Sequence changes in a two-helix minibinder against a DUF5069 domain-containing protein

The target was a DUF5069 domain-containing protein, and the binder was a minibinder of 77 residues.

Target sequence: MTWNDHFLKLFRRCLEAYRGGNSDFNTYYSDDDLTFLASIGYKPRELFDFVEDLADDGEPTESTALLIAAVRRDYLMVVQNNILSEYEITMDELPGKQEETDGIAYLPRIIAKAEHKLRGELDPNIMFGCGGDRNFFRRHGNIHPADFLRHVWAADGDHDHILDYVKSQPNQD

Starting binder sequence: QDFTLKQALSIISVIISTPIRILKRKEKIIKNKKNSKKYRKEYKKLYKVASKSLIESVEIVIEQYKISEAKEKRRKQ

Modelled complex:
């Protein structure tokens, strides 16, 4: 079974459990599931957060969750040599929601979240792709979250590249 | 449903935003014209490895969109 098929099967099983009334994600995973999640650079809550938001908010979809995971898995394999980072950024360390770069509110915060999502360094209470992130992406031309991650990866700490990418997006209704 | 088919296809084209470190190192080598053909082959290899999971997954998503559109058409007709 390919990793994409495994991810989608696991996601759908967790979604069934959530919709069936079980919101305790600590009960979702076998040892094999935890091994799989680690192999793609995911903490157990990272998958649950997408399941919960799809069930409660109707987004992100499983397709979006898969593409985000694919970028994380590529980064783990190519940049981190399949070695998981031991660092976690905390909520208190994130830029505030009102912080701006060149008049664009939220941009410092979503860049920091993306950089640490790529490295698997988000505290379990921090979700890349949360409602606030989705609102930001919608405001800026309906940016795909996986595309944003790839541009953050390519920028490699050059935040002007990311600013130019966001500014180049057409405004969409 | 978060995205149009056009947006899903554009993610494959994001391939141009490959990891900067690999690109910058290979660009320096490419400017040495003597080895440019060999370097371009090796660069394409590294680039595909850096985007492997994403390319595979976008193909799955695109196929799912096509199936979903075909079903919607039949249900309406």
């Amino acid at each position: 079974m390919t990793w994409n098929d495994h991810f989608l099967k696991l996601f759908r099983r967790c979604l069934e459990a959530y919709r069936g009334g079980n919101s305790d994600f600590n009960t979702y995973y076998s040892d094999d599931d935890l091994t799989f999640l680690a192999s793609i650079g995911y903490k157990p809550r990272e998958l649950f957060d997408f399941v919960e938001d799809l069930a409660d908010d109707g987004e992100p979809t499983e397709s979006t969750a898969l593409l985000i995971a694919a970028v994380r898995r590529d980064y783990l394999m190519v940049v981190q040599n399949n070695i998981l980072s031991e660092y976690e950024i905390t909520m208190d360390e994130l830029p505030g929601k009102q912080e701006e770069t060149d008049g664009i509110a939220y941009l410092p915060r979503i860049i920091a979240k993306a950089e640490h999502k790529l490295r698997g360094e988000l505290d379990p209470n921090i979700m890349f792709g949360c409602g606030g992130d989705r609102n930001f992406f919608r405001r800026h031309g309906n940016i795909h979250p996986a595309d944003f991650l790839r541009h953050v990866w390519a920028a490699d700490g050059d935040h002007d590249h990311i600013l130019d990418y966001v500014k180049s997006q057409p405004n969409q209704d | 449903q978060d995205f149009t088919l056009k947006q899903a296809l554009s993610i494959i084209s994001v391939i141009i935003s490959t990891p900067i470190r690999i690109l910058k190192r290979k660009e320096k080598i490419i400017k040495n014209k003597k080895n440019s053909k060999k370097y371009r082959k090796e660069y394409k290899k590294l680039y595909k490895v850096a985007s492997k999971s994403l390319i595979e997954s976008v193909e799955i998503v695109i196929e799912q969109y096509k199936i979903s559109e075909a079903k919607e058409k039949r249900r309406k007709q």

All structures and outcomes described here were computed, not measured, and real binding may differ from what the model predicts.

The first design carried the mutation V14Q, in helix 1 of the binder, and was predicted to be advantageous relative to the starting sequence. V14 had packed against D147 and R150, both in helices of the target. Q14 made only a marginal contact with D147, so the mutated position itself lost contact. Elsewhere, the binder's R21 gained a hydrogen bond to the target's H151. That new polar contact may have outweighed the lost packing, although this is an inference. V14Q was carried forward in the working design.

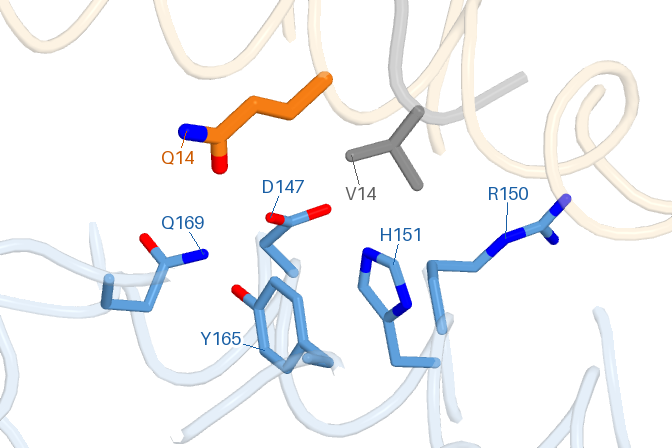
V14Q, with the old side chain in gray, the new one in orange, and target residues D147, R150, H151, Y165 and Q169 in blue. Here and below, any dashes link polar atoms that lie close in one sampled model; a bond that most other predictions lack is treated as absent in the text.

The next design combined Q1L + P19H + K28E, and by the model it was far more likely to bind than the working design. Q1, in the N-terminal loop, had hydrogen-bonded to the target's S63, and L1 made no lasting contact in its place. P19, in helix 1, had touched nothing on the target, whereas H19 formed a hydrogen bond to R150. Residue 28, also in helix 1, was out of contact both as lysine and as glutamate. The binder also shifted on the target. T18 now hydrogen-bonded to H151, R25 to the backbone of A154, and I22 packed against R150, while R21 lost its bond to H151 and A50 and S51 lost theirs to R150. Histidine can form side-chain hydrogen bonds that proline cannot, which may have helped, but the three mutations were not separated. All three entered the working design.

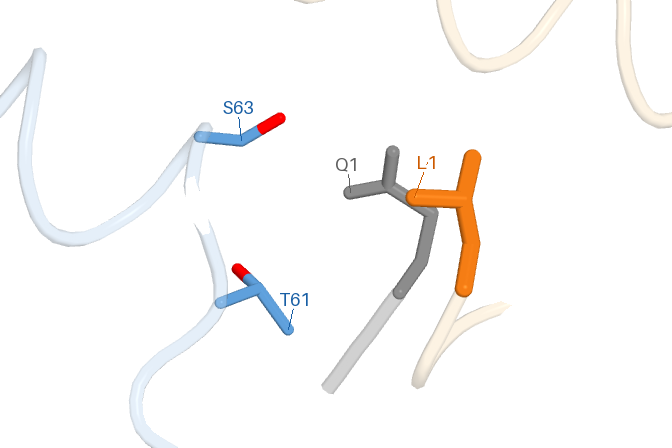
Q1L, shown with target residues T61 and S63.

Q14H + I15L + L54Y followed, and predicted affinity fell far below that of the working design. In that design, Q14 only grazed D147, I15 packed on H144 and D147, and L54, in helix 2, packed on R150. With the three mutations in place, the model no longer settled on a reliable way for the binder to dock, so there were no new contacts to compare. Tyrosine is much larger than leucine and may have been hard to fit at position 54, but the mutations came together and none can be singled out. The working design was unchanged.

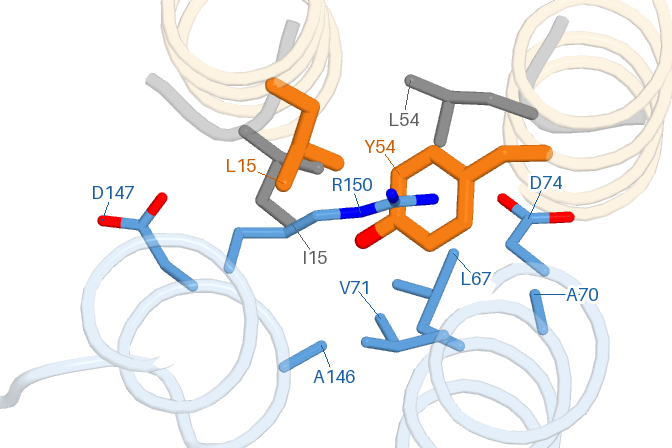
L54Y and I15L, shown with target residues L67, A70, V71, D74, A146, D147 and R150.

K41E, a single mutation in helix 2, was predicted to be severely damaging. K41 had no lasting contact with the target, and the model could not place the mutated binder with any confidence. The mutation reverses a charge, but the contacts do not explain why that should matter so much here. K41 was kept.

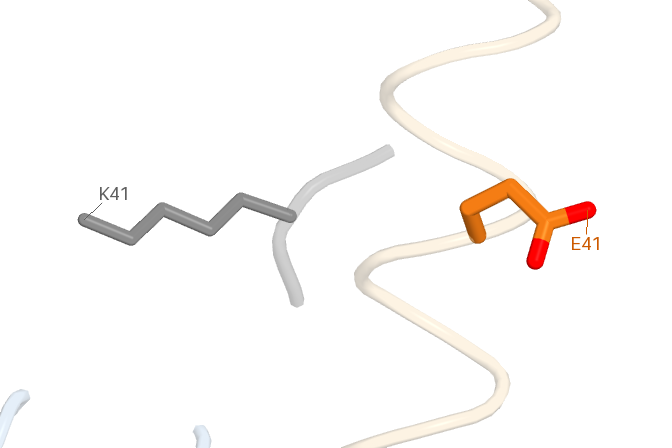
K41E, laid onto the earlier design's pose, with no target residue close enough to be drawn.

The design with Q14V + S57N scored above the working design in predicted binding. At position 14 the original valine returned and again packed on D147 and R150. In helix 2, S57 had hydrogen-bonded to the target's N4, while N57 bonded instead to D74 and R150. The binder moved slightly different residues into contact: F3 and I11 now packed on L67, and I15 packed on R150 rather than D147. T18 gave up its hydrogen bonds to D147 and H151. The longer polar side chain of asparagine may suit the charged pair D74 and R150 better than serine did, though the return of V14 could equally have contributed. Both mutations were carried forward.

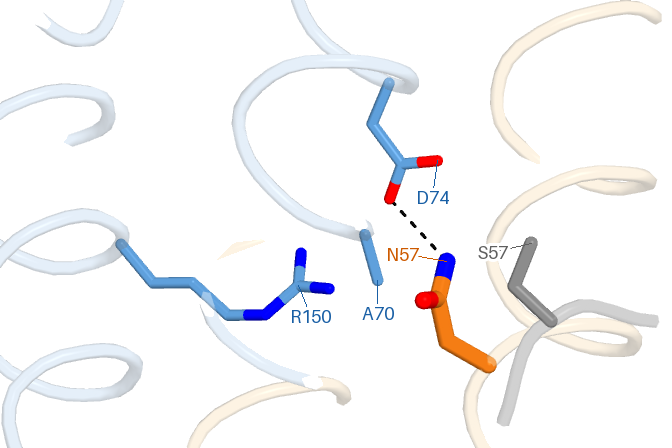
S57N, with the old binder laid onto the new pose and target residues A70, D74 and R150.

Three mutations in helix 2, E56T + I60K + Q64Y, were then made together, and the design was much less likely to bind, by the model. E56 had formed a salt bridge with the target's R73, I60 had packed on W3, N4 and L66, and Q64 had hydrogen-bonded to S63 while packing on L66. None of the three replacements kept a lasting contact. The pose shifted, and packing by I11 on L67, T18 on H151 and R21 on H161 was lost as well. Placing a charged lysine where isoleucine had met W3 and L66 was probably unfavorable, but the share of each mutation is unknown. The working design kept E56, I60 and Q64.

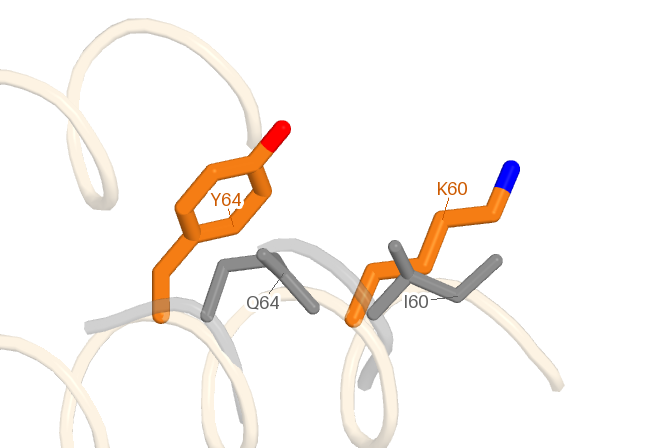
I60K and Q64Y, with the old binder laid onto the new pose and no target residue close enough to be drawn.

V49K, also in helix 2, was predicted to be tolerated, with binding about level with the working design. V49 had packed on M77 and V78. K49 kept its packing on V78, lost M77, and gained hydrogen bonds to the backbone of V78 and to N81. Packing by I11 on L67 and by A50 on V78 disappeared. Lysine's new polar contacts may have made up for the lost nonpolar ones. With no predicted gain, V49 stayed.

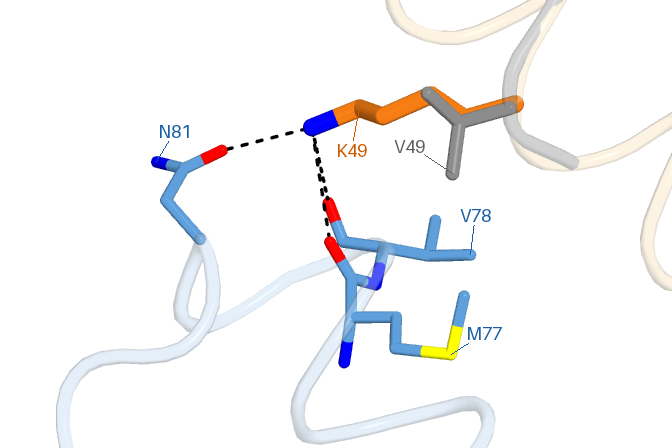
V49K, shown with target residues M77, V78 and N81.

The design with F3K + R21L + E56Y scored far below the working design in predicted binding. F3, in the N-terminal loop, had packed on L67, and K3 touched nothing lasting. R21 had hydrogen-bonded to the backbone of A154 and packed on A154 and H161, and L21 lost all of this. Y56 exchanged the salt bridge with R73 for packing on W3. The binder shifted, and contacts from I11 to H144, V14 to D147 and T18 to H151 were lost. Leucine cannot replace arginine's side-chain hydrogen bond, nor tyrosine the glutamate's salt bridge, which may explain part of the fall. The mutations were not tested apart, and none was kept.

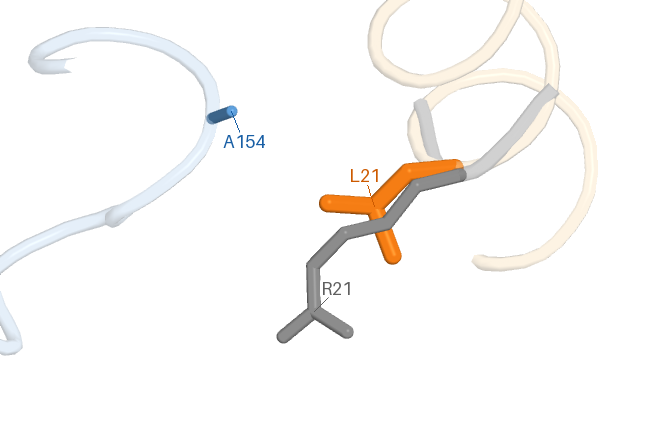
R21L, with the old binder laid onto the new pose and target residue A154.

N57H returned to position 57 alone, and it was expected to hurt binding. N57 had hydrogen-bonded to both D74 and R150. H57 kept the bond to D74 and packed on A70 and V71, but lost the one to R150, and I11 no longer packed on L67. The extra packing apparently did not compensate for the lost polar contact with R150. N57 remained in the working design.

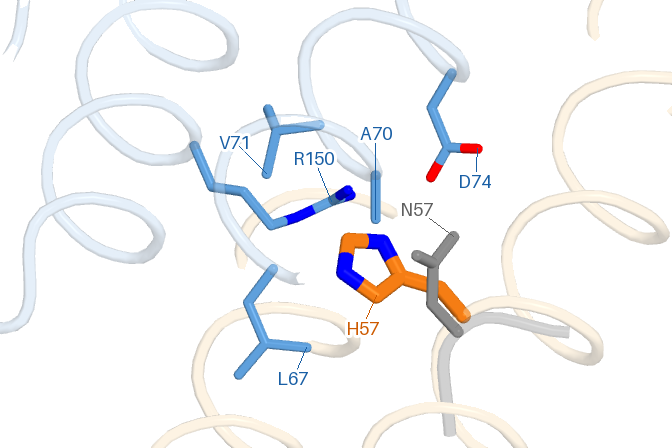
N57H, shown with target residues L67, A70, V71, D74 and R150.

I11Y + I60L + Q64I left predicted affinity about where it was. Y11 packed on L67 and H144 just as I11 had. L60 kept only its packing on N4, losing W3 and L66, while I64 kept its packing on L66 but gave up the hydrogen bond to S63. Packing by I22 on A154 and L46 on V78 was also lost, as was the salt bridge between E56 and R73. All three replacements retained some packing, which may be why the group was tolerated, though opposing effects could also have cancelled. The working design was not changed.

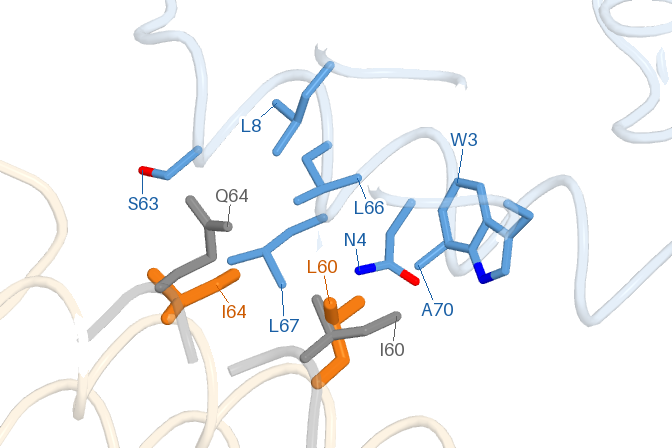
I60L and Q64I, shown with target residues W3, N4, L8, S63, L66, L67 and A70.

Q64D, made alone, was predicted to be strongly damaging. D64 preserved the hydrogen bond to S63 but lost the packing on L66, and I11 lost its contact with L67. Aspartate is shorter than glutamine and carries a negative charge, so it was probably a poor match for the nonpolar L66. Q64 was retained.

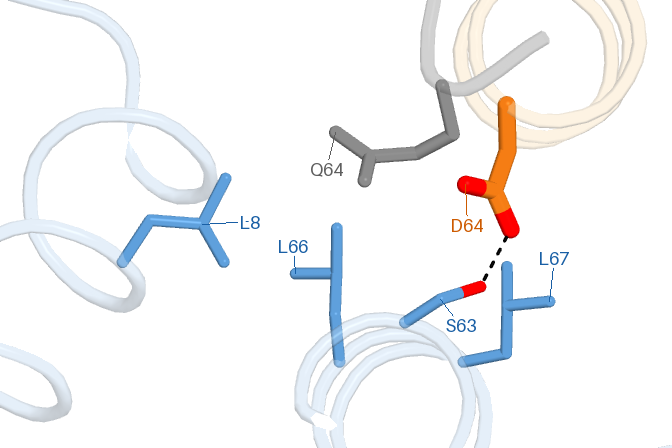
Q64D, shown with target residues L8, S63, L66 and L67.

F3N, in the N-terminal loop, produced essentially no change in predicted binding. F3 had packed on L67, whereas N3 made no lasting contact with the target. The contact between F3 and L67 therefore seems to have contributed little in the model. F3 stayed in the working design.

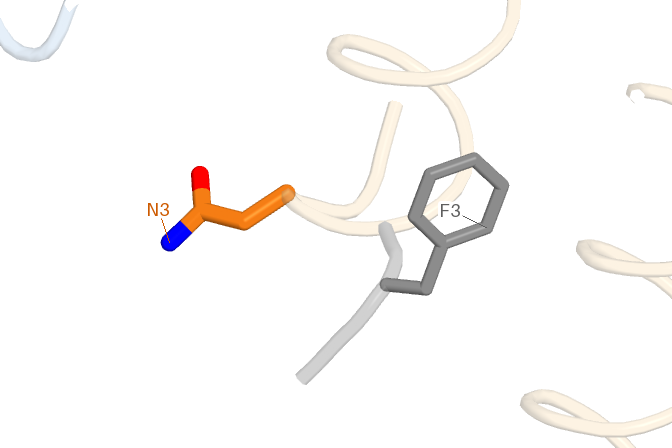
F3N, with the old binder laid onto the new pose and no target residue close enough to be drawn.

With V49A + I60T, the design was less likely to bind than the working design, by the model. A49 scarcely reached V78 and lost M77. T60 gained a hydrogen bond to N4 and kept its packing on N4 and L66, but no longer packed on W3. I11 also lost its contact with L67. Both replacements are smaller than the residues they replaced, and the reduced nonpolar packing may have cost more than the new hydrogen bond returned. The pair does not show which mutation mattered more, and neither was kept.

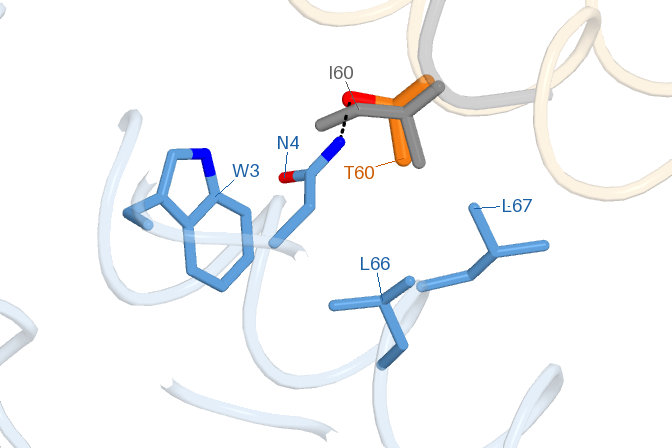
I60T, shown with target residues W3, N4, L66 and L67.

R21Y + V49L + A50F was predicted to be neutral as a group. Y21 still packed on A154 but lost the hydrogen bond to its backbone and the contact with H161. L49 packed on V78 without M77, and F50 added packing on W153 to the existing contact with V78. The larger aromatic side chain at position 50 may have offset losses at the other two positions. The working design again stood.

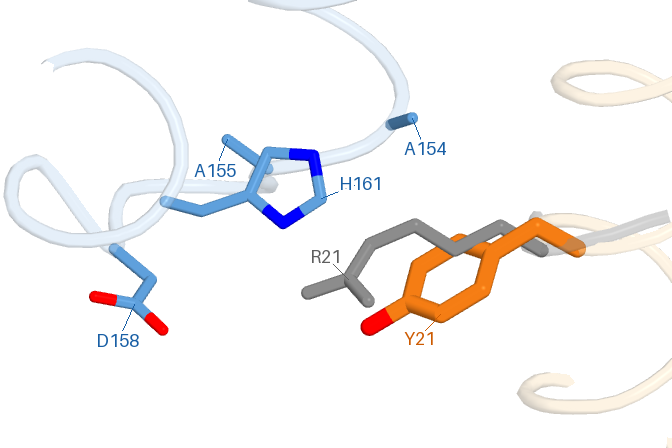
R21Y, shown with target residues A154, A155, D158 and H161.

F3L was predicted to be advantageous over the working design. L3 packed on both L67 and H144, where F3 had reached only L67. Nearby in helix 1, Q7 gained a hydrogen bond to the backbone of N142 and packed on H144, and S10 gained a hydrogen bond to D147. In exchange, I11 lost L67 and H144, and V14 lost D147. The smaller leucine may have allowed a better arrangement of this end of the binder, since the gains extended beyond residue 3. F3L joined the working design.

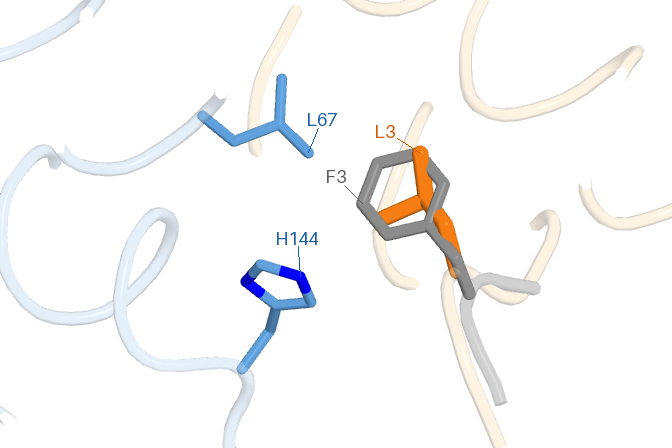
F3L, with the old binder laid onto the new pose and target residues L67 and H144.

I11L, in helix 1, scored about level with the working design in predicted binding. I11 had packed on D147. L11 packed on A146 and D147, and its backbone hydrogen-bonded to D147. N57 regained a hydrogen bond to D74, and T18 exchanged packing on A154 for W153, while H19 lost its packing on W153. Leucine and isoleucine are similar in size and both nonpolar, which fits the small effect. I11 was kept.

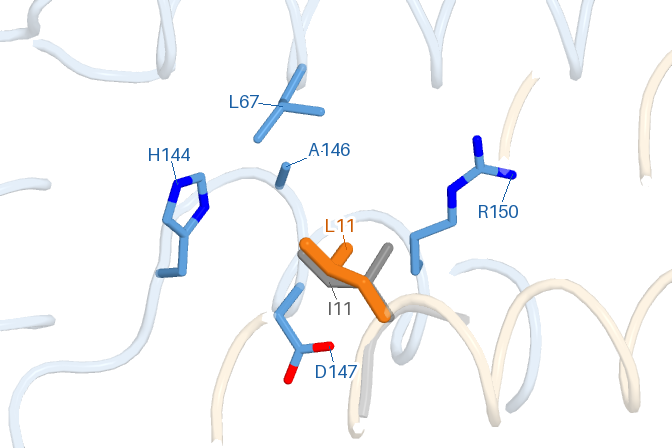
I11L, shown with target residues L67, H144, A146, D147 and R150.

The best design overall was therefore the one completed by F3L. It differed from the starting sequence by Q1L + F3L + P19H + K28E + S57N, with valine restored at position 14, and by the model it was far more likely to bind than the start.

Best binder sequence: LDLTLKQALSIISVIISTHIRILKRKEEIIKNKKNSKKYRKEYKKLYKVASKSLIENVEIVIEQYKISEAKEKRRKQ

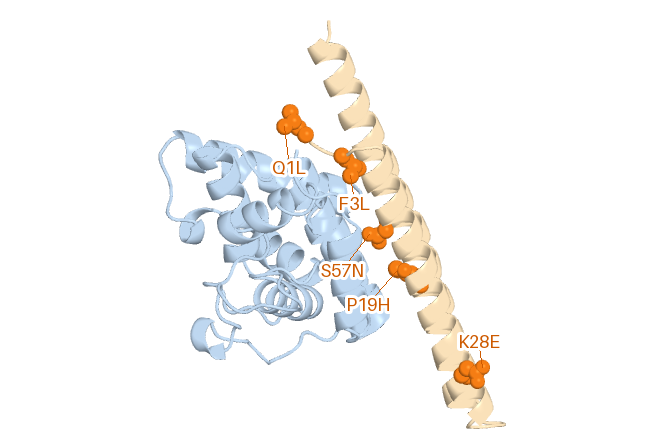
The whole complex, with the target in pale blue, the binder in pale orange, and side chains that differ from the start as orange spheres.

For this target, the predictions favor a binder whose second helix sets nonpolar side chains against W3 and L66 and polar ones beside S63, D74 and R150. Position 60 should stay nonpolar: isoleucine was best supported, leucine was tolerated within a group, and lysine and threonine appeared only in losing groups. Position 64 needs a side chain that keeps its packing on L66. Glutamine did this while also bonding to S63, isoleucine was tolerated in a group, and aspartate alone was strongly unfavorable. At position 57, asparagine was favored over histidine in a direct comparison, and its bond to R150 is the likeliest reason.

In the first helix, H19 bonded to D74 in the best design, R21 to the backbone of W153 and A154, and R25 formed a salt bridge with D156. These polar contacts look worth keeping, but H19 arrived with other mutations, and R21 was replaced by tyrosine without loss in one group. Position 11 was permissive, accepting leucine alone and tyrosine within a group. Position 14 remains unresolved, because valine and glutamine each appeared in an improved design. In the loop, leucine was the best choice at position 3, where it met L67 and H144.

Position 49, facing M77 and V78, accepted lysine alone and leucine in a group, while alanine appeared only in a losing pair. E56 offers a salt bridge to R73, and both groups that replaced it fell sharply, yet another group lost that bridge without penalty, so its value is uncertain. The predictions also advise against glutamate at position 41, even though that residue does not touch the target and the cause is unclear.